Reshaping a minibinder against a GIY-YIG domain-containing protein

The starting design is a 68-residue minibinder that lays two helices against its target, a GIY-YIG domain-containing protein from an Omnitrophica bacterium. Everything said here about structure and binding comes from computation rather than measurement.

Target sequence: MASLNMQGPYVLVPDKIDEVVPAKTPGNYAIGYVADSDFIVRYVGRASTDLNRELKGMVYRLSDCLFFKFSMAKSSKEAFKKECINYHDFGGNTQLKNTGHPVRRNGEEDWKCPCCDV

Starting binder sequence: SLAILKELFKDLIKALKKFIKEKRKLKRELKKTGSKSIKEFLKVVEKIISGVIRQIEIIYKDIKKAKQ

Predicted complex (target, then binder):
């Protein structure tokens, strides 16, 4: 059974995000819905610098996925690694709404996924 | 757990009220301006309201099961 090791679920709205999610910290999130008392993961992501801001940008993006879980990361590199693990653990783009593998941005070109050669 | 479900239900009801207020505000602004961007955002808010209602129904059923 795959595990996110995250806090939540919470309703994905700005007020709740401000209540529970720290700003100005890297971290990870998952977005999904609740069925039969279980949180069903539909999208995974990371924040390189500000998890609170990143989650607020996801509000309104996935109209059928109204809940989120999150965790703080020690660094943006650790958040990338965890996003990769979550992406693969929950089935990648064949099961998730994610369109592809977690991307590397400027300055991140040498970061390696712990689960695959991408 | 039942406690988590009750908190989610309460937060969904609160969210629904806020989205309904936003919908009303957008309808008024659309009537004043005819803005295409407001019209498109209103469609997004309407989809979200529908989703919130569906999740309220699901969570309510789960709460009832957990009390049995």
């Amino acid at each position: 059974m795959a595990s996110l090791n995250m806090q939540g679920p919470y309703v994905l709205v700005p007020d709740k995000i401000d209540e529970v999610v720290p700003a100005k910290t890297p971290g990870n999130y998952a977005i999904g819905y609740v069925a039969d008392s279980d949180f069903i993961v539909r999208y995974v992501g990371r924040a390189s610098t500000d998890l609170n801001r990143e989650l607020k940008g996801m509000v309104y993006r996935l109209s059928d996925c109204l809940f989120f879980k999150f965790s703080m990361a020690k660094s943006s590199k650790e958040a990338f690694k965890k996003e990769c693990i979550n992406y693969h653990d929950f089935g990648g783009n064949t099961q998730l709404k994610n369109t592809g593998h977690p991307v590397r941005r400027n300055g991140e070109e040498d970061w390696k996924c712990p689960c695959c050669d991408v | 757990s039942l406690a988590i479900l009750k908190e989610l239900f309460k937060d969904l009801i609160k969210a629904l009220k806020k989205f309904i207020k936003e919908k009303r505000k957008l309808k008024r602004e659309l009537k004043k301006t005819g803005s295409k961007s407001i019209k498109e955002f209103l469609k997004v808010v309407e989809k979200i309201i529908s989703g919130v209602i569906r999740q309220i129904e699901i969570i309510y059923k789960d709460i009832k099961k957990a009390k049995q």

On helix 1, the binder's L8 and L12 cover target F67, F19 rests against target V13 and Y60, and E7 and D11 form salt bridges with target K16. On helix 2, F41 and I48 meet target Y60, Q55 hydrogen-bonds to the backbone of target V34, and D62 lies by target D36 and S37.

Each candidate is made from, and compared with, the incumbent, the best design so far. Residues belong to the binder unless marked as the target's.

1. L5S with D62T gives a predicted loss. On helix 1, serine gives up the leucine's contact with target S37. On helix 2, threonine escapes the like charge of target D36 but drops the aspartate's hydrogen bonds to that loop's backbone. Either could be responsible, and the starting design stays.

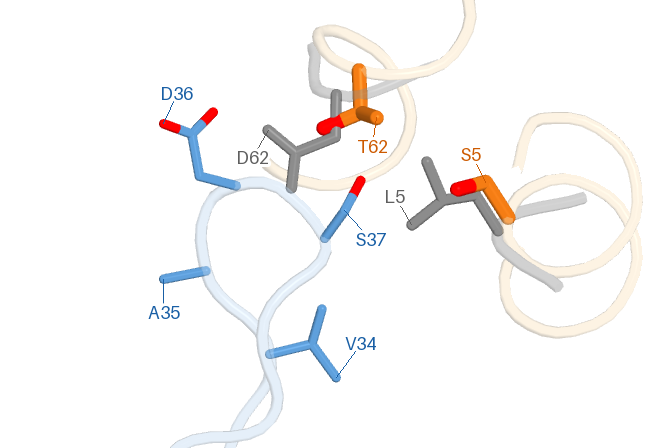
L5S and D62T near target V34, A35, D36 and S37, with old side chains gray, new ones orange and target residues blue. In every panel, a dashed line is a polar contact in that particular model; some don't hold up in repeat predictions, and the text doesn't count them.

2. K47A and Q55L, both on helix 2, are computed to be strongly unfavorable, and the candidate cannot be placed reliably on the target. K47 only brushed target S63, whereas Q55 lay against target L66 and F67 and bonded to the V34 backbone. Leucine cannot make that bond, making Q55L the likelier cause.

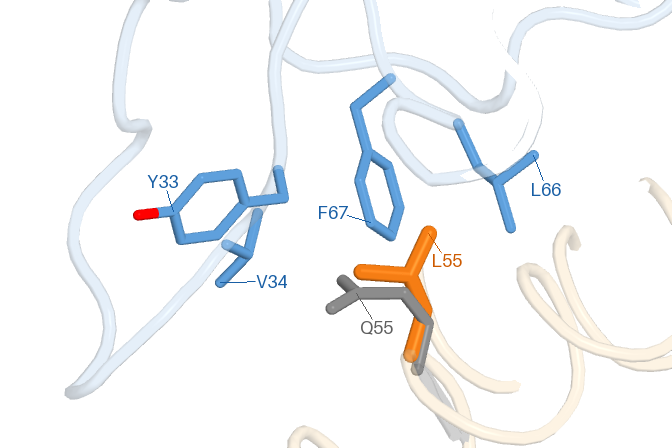
Q55L, overlaid on the earlier design's pose, with target Y33, V34, L66 and F67.

3. Combining G51N and I58V on helix 2 brings a predicted gain. Glycine hardly reached the target, but asparagine fits against target S63 and D64, and its amide bonds to the S63 backbone. Position 58 remains in light contact with target V34, so the new bond is the more plausible explanation. Both mutations enter the incumbent.

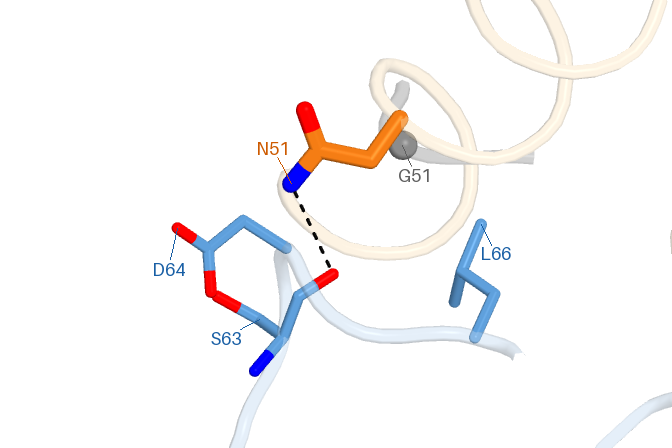
G51N beside target S63, D64 and L66.

4. For I4Q and E22R on helix 1, the result is a predicted loss. Position 4 trades a faint contact with target P9 for one with G8, while R22 gains a hydrogen bond to target Y60 where glutamate had no lasting partner. These contacts do not explain the loss.

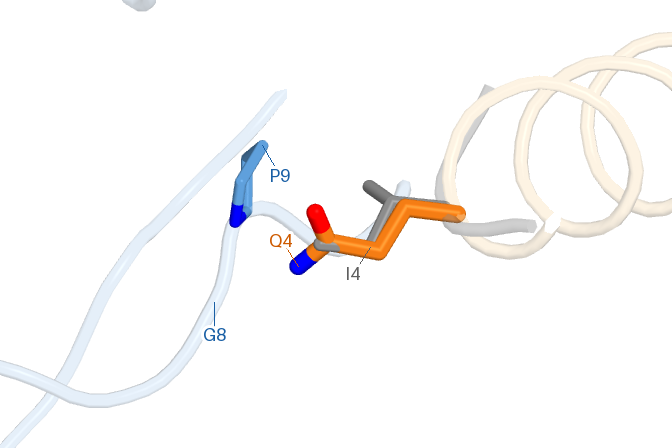
I4Q near target G8 and P9.

5. F41Y plus N51R produces a large predicted loss. Tyrosine lets go of target Y60, and the long arginine bonds to the backbone of target Y60 instead of S63. Q55 also loses its bond to target V34, and K47 and I48 leave target S63, suggesting that helix 2 sits differently despite some added contacts elsewhere.

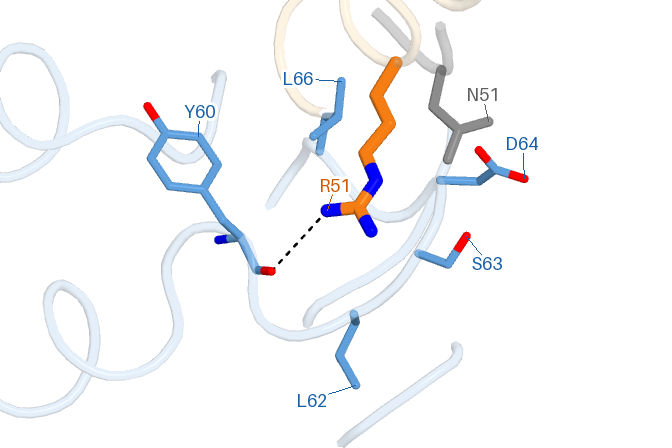
N51R among target Y60, L62, S63, D64 and L66.

6. E22R, now with K43E, leaves predicted binding about the same. This time R22 merely grazes target Y60, and position 43 on helix 2 stays out of contact with either charge. K47 slips off target S63. The result hints that I4Q was the costly mutation in candidate 4. The incumbent stands.

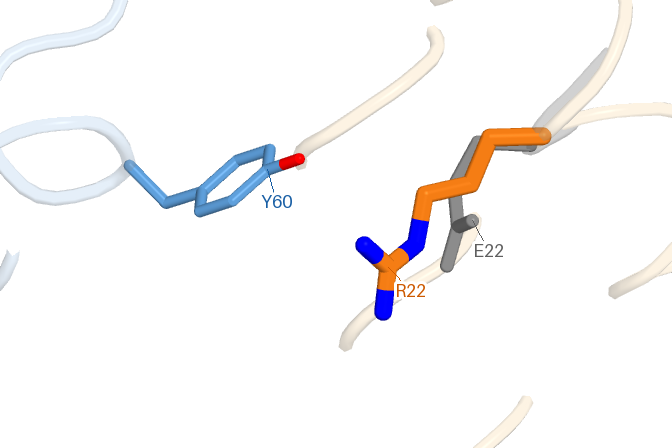
E22R near target Y60.

7. K18F together with F41D is computed to be roughly neutral. On helix 1, position 18 exchanges a salt bridge with target D15 for nonpolar contact with target P14. D41 abandons target Y60, but V45 and E22 now engage that ring, and F19 reaches target V59. Gains and losses may cancel, and neither mutation is kept.

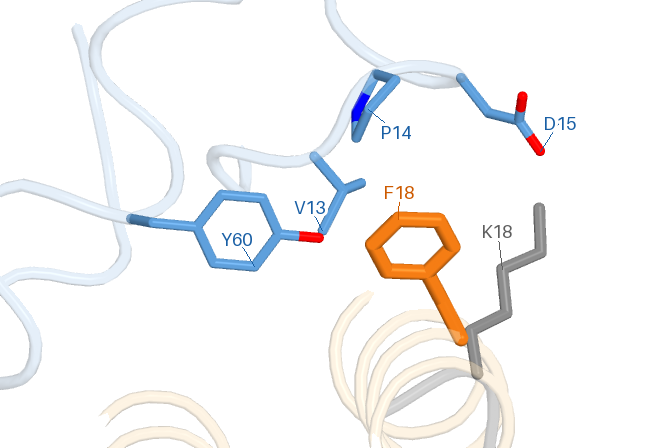
K18F with target V13, P14, D15 and Y60.

8. The pair F41A and N51K is computed to be highly unfavorable. Alanine loses target Y60, and lysine lies against target S63 and D64 without the asparagine's backbone bond. As in candidate 5, K47, I48 and Q55 shed contacts. Since F41 could be replaced in candidate 7, suspicion falls mainly on position 51, although K18F may have compensated there.

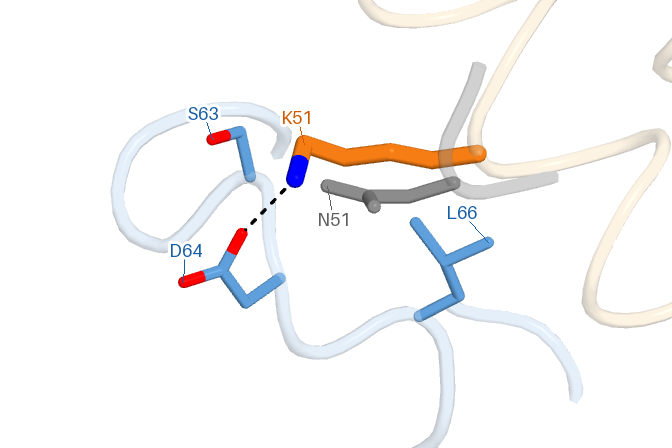
N51K beside target S63, D64 and L66.

9. L8M, N51A and I53G yield a large predicted loss. Methionine keeps target P9 and F67 but not Y10, while alanine touches target L66 and cannot supply the bond to S63. Position 53 makes no lasting contact, though glycine may destabilize helix 2. The three effects cannot be separated.

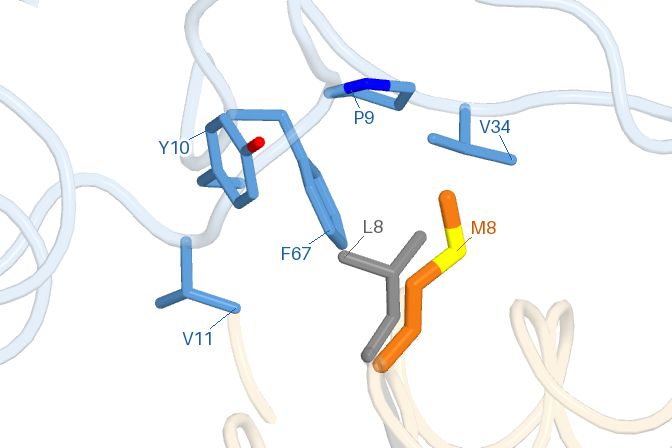
L8M among target P9, Y10, V11, V34 and F67.

10. With E7W and D11I, the predicted loss is large, and no trustworthy binding arrangement emerges. Both acidic residues on helix 1 paired with target K16, and D11 also rested on target V11. Hydrophobic replacements leave that lysine without its charged partners, which probably outweighs removing E7's repulsion from target E19.

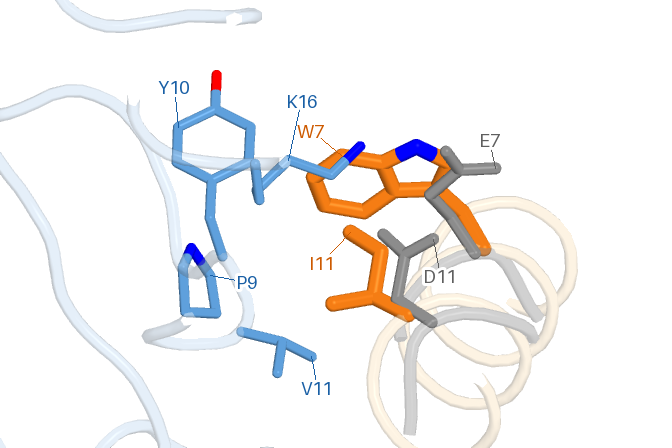
E7W and D11I, overlaid on the earlier design's pose, with target P9, Y10, V11 and K16.

11. V44T, I59V and D62A, all on helix 2, make little predicted difference. Position 44 still skims target Y60, and the shorter side chain at 59 loosens its hold on target V34, which V58 now meets. A62 touches target S37, giving up a backbone bond but also the repulsion from target D36. The incumbent is unchanged.

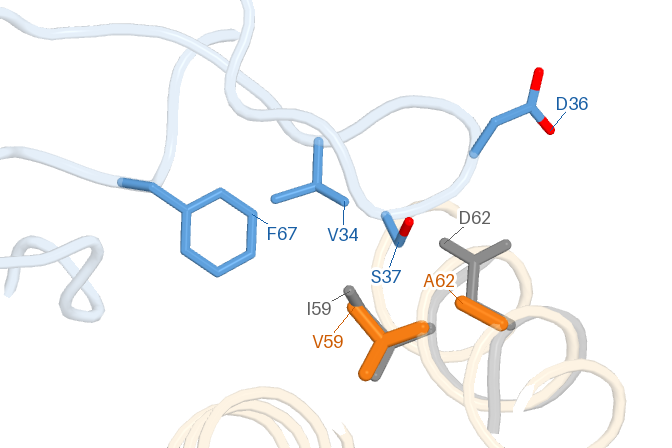
I59V and D62A with target V34, D36, S37 and F67.

12. L8F and L12I are computed to be strongly unfavorable. The larger F8 reaches target V34 but leaves Y10, and I12 keeps target F67 but loses V11. E7's salt bridge and I59's contact with target V34 also disappear. This patch seems to need a particular shape as well as hydrophobicity.

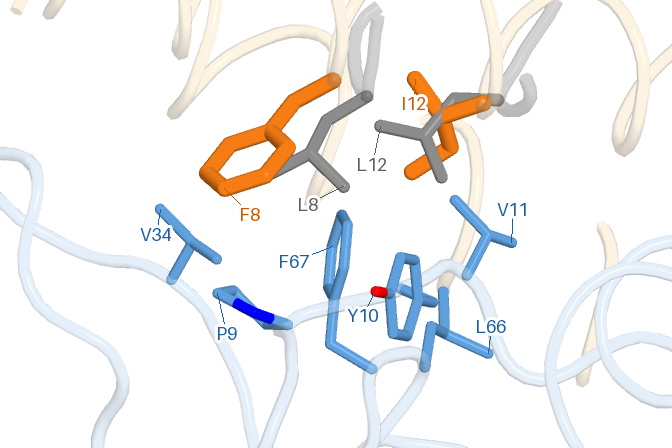
L8F and L12I among target P9, Y10, V11, V34, L66 and F67.

13. Pairing K18F with D62A gives a predicted gain. F18 again settles on target P14 in place of the salt bridge to D15, with F19 reaching target V59 and V45 meeting target Y60. Alanine removes the negative charge beside target D36. Both mutations appeared in neutral candidates, whose other changes may have masked a benefit. Both are carried forward.

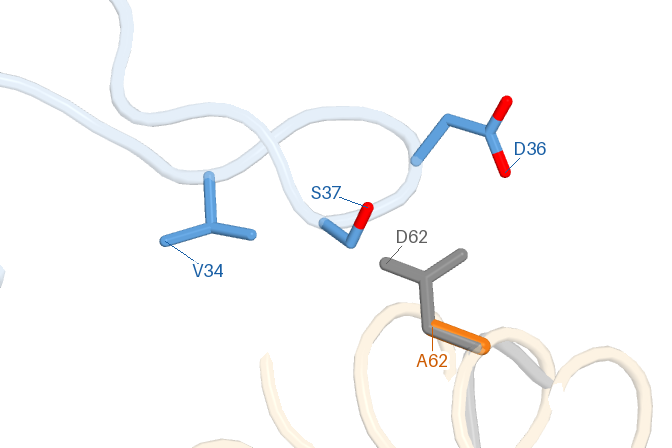
D62A near target V34, D36 and S37.

14. L8F and V45E lead to a large predicted loss. F8 again extends to target V34, while L12 loses target V11 and Q55 loses both its backbone bond and target F67. On helix 2, E45 adds a hydrogen bond to target Y60, evidently without rescuing the candidate. The echo of candidate 12 suggests that phenylalanine crowds its neighbors.

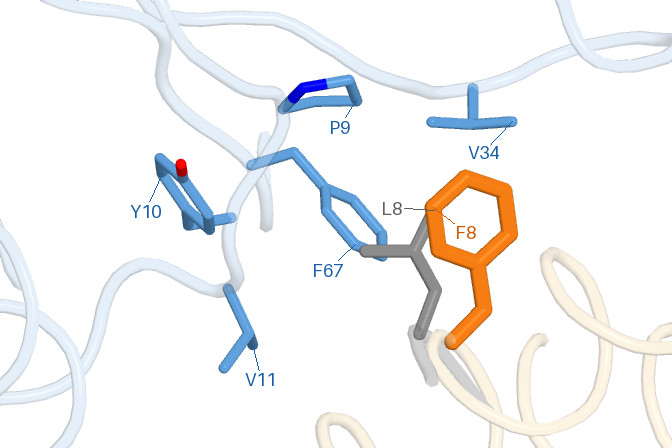
L8F among target P9, Y10, V11, V34 and F67.

15. The trio F18M, K47E and I53Y is computed to be favorable. Flexible methionine spans target V13 as well as P14, and glutamate adds a hydrogen bond to target S63, which lysine only touched. Y53 has no stable target partner. L8 also regains target Y10, and Q55 closes against target V34. The credit cannot be divided, and all three join the incumbent.

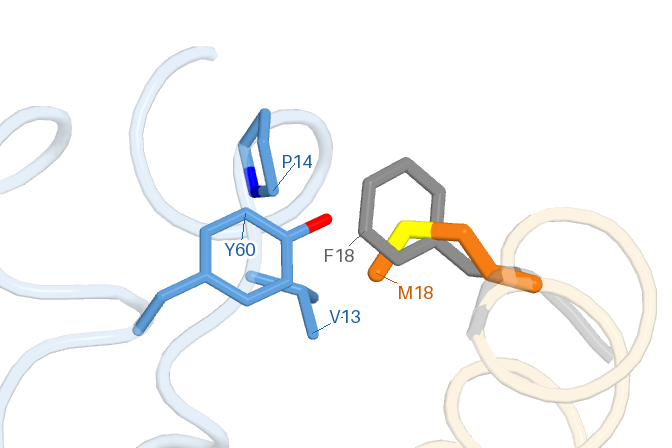
F18M with target V13, P14 and Y60.

16. L8S with Q55M results in a large predicted loss. Neither new residue holds a lasting target contact. Serine is probably too small and polar for the surface of target P9, Y10 and F67, and methionine, like leucine earlier, cannot reproduce the glutamine's bond to target V34.

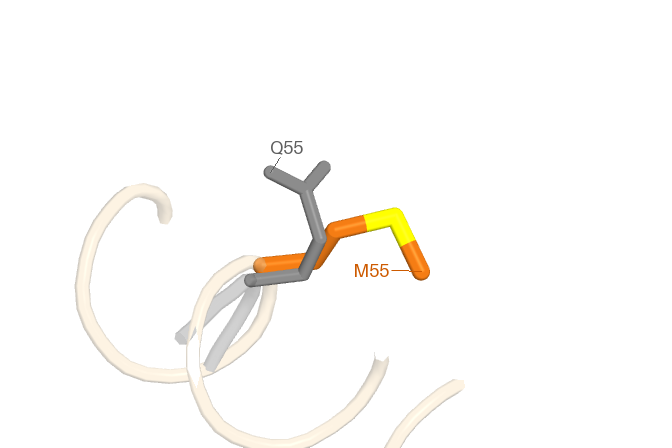
Q55M, with the old binder overlaid on the new pose and no target residue close enough to draw.

17. F19W and I48F are computed to be highly unfavorable. Tryptophan keeps target Y60 but loses V13 and V59, although F48 adds target L62 and L66 to the isoleucine's contacts. M18 leaves target P14, and V45 leaves target Y60. The extra bulk around that tyrosine may push neighboring residues away.

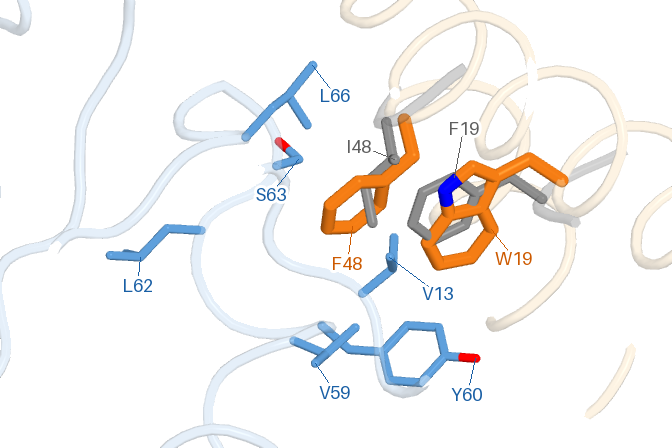
F19W and I48F among target V13, V59, Y60, L62, S63 and L66.

The best design overall is candidate 15, carrying K18M, K47E, G51N, I53Y, I58V and D62A. It shows a large predicted gain over the start, and its interface is modelled with confidence.

Final binder sequence: SLAILKELFKDLIKALKMFIKEKRKLKRELKKTGSKSIKEFLKVVEEIISNVYRQIEVIYKAIKKAKQ

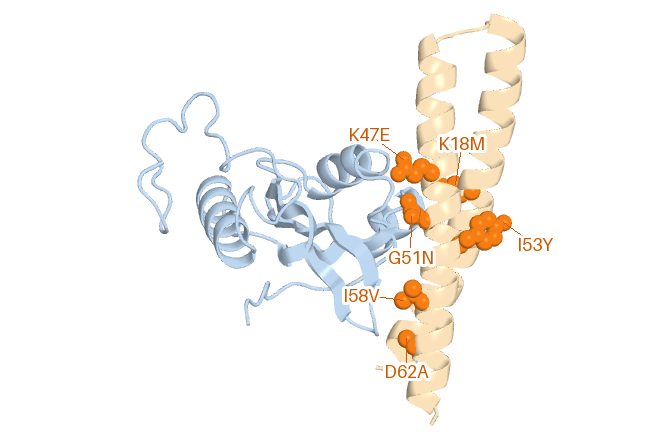
The final complex, with the target pale blue, the binder pale orange and side chains that differ from the start as orange spheres.

The predictions favor closely fitted nonpolar side chains, though mutations always came in groups, so individual preferences are inferences. Leucines at 8 and 12 cover the patch formed by target P9, Y10, V11 and F67. Methionine at 18 and phenylalanine at 19 suit the surface from target V13 and P14 to V59 and Y60. F41, V45 and I48 also meet target Y60, V52 meets L66, and V58 and I59 meet V34.

Around these, the predictions favor specific polar partners: acids at 7 and 11 for target K16, glutamine at 55 for the target V34 backbone, and asparagine at 51 and glutamate at 47 for target S63. A small neutral residue at 62 appears acceptable beside target D36. They disfavor larger aromatics at 8, 19 and 48, a small polar residue at 8, stripping away the acids facing target K16, and replacing either backbone-binding amide at 51 or 55.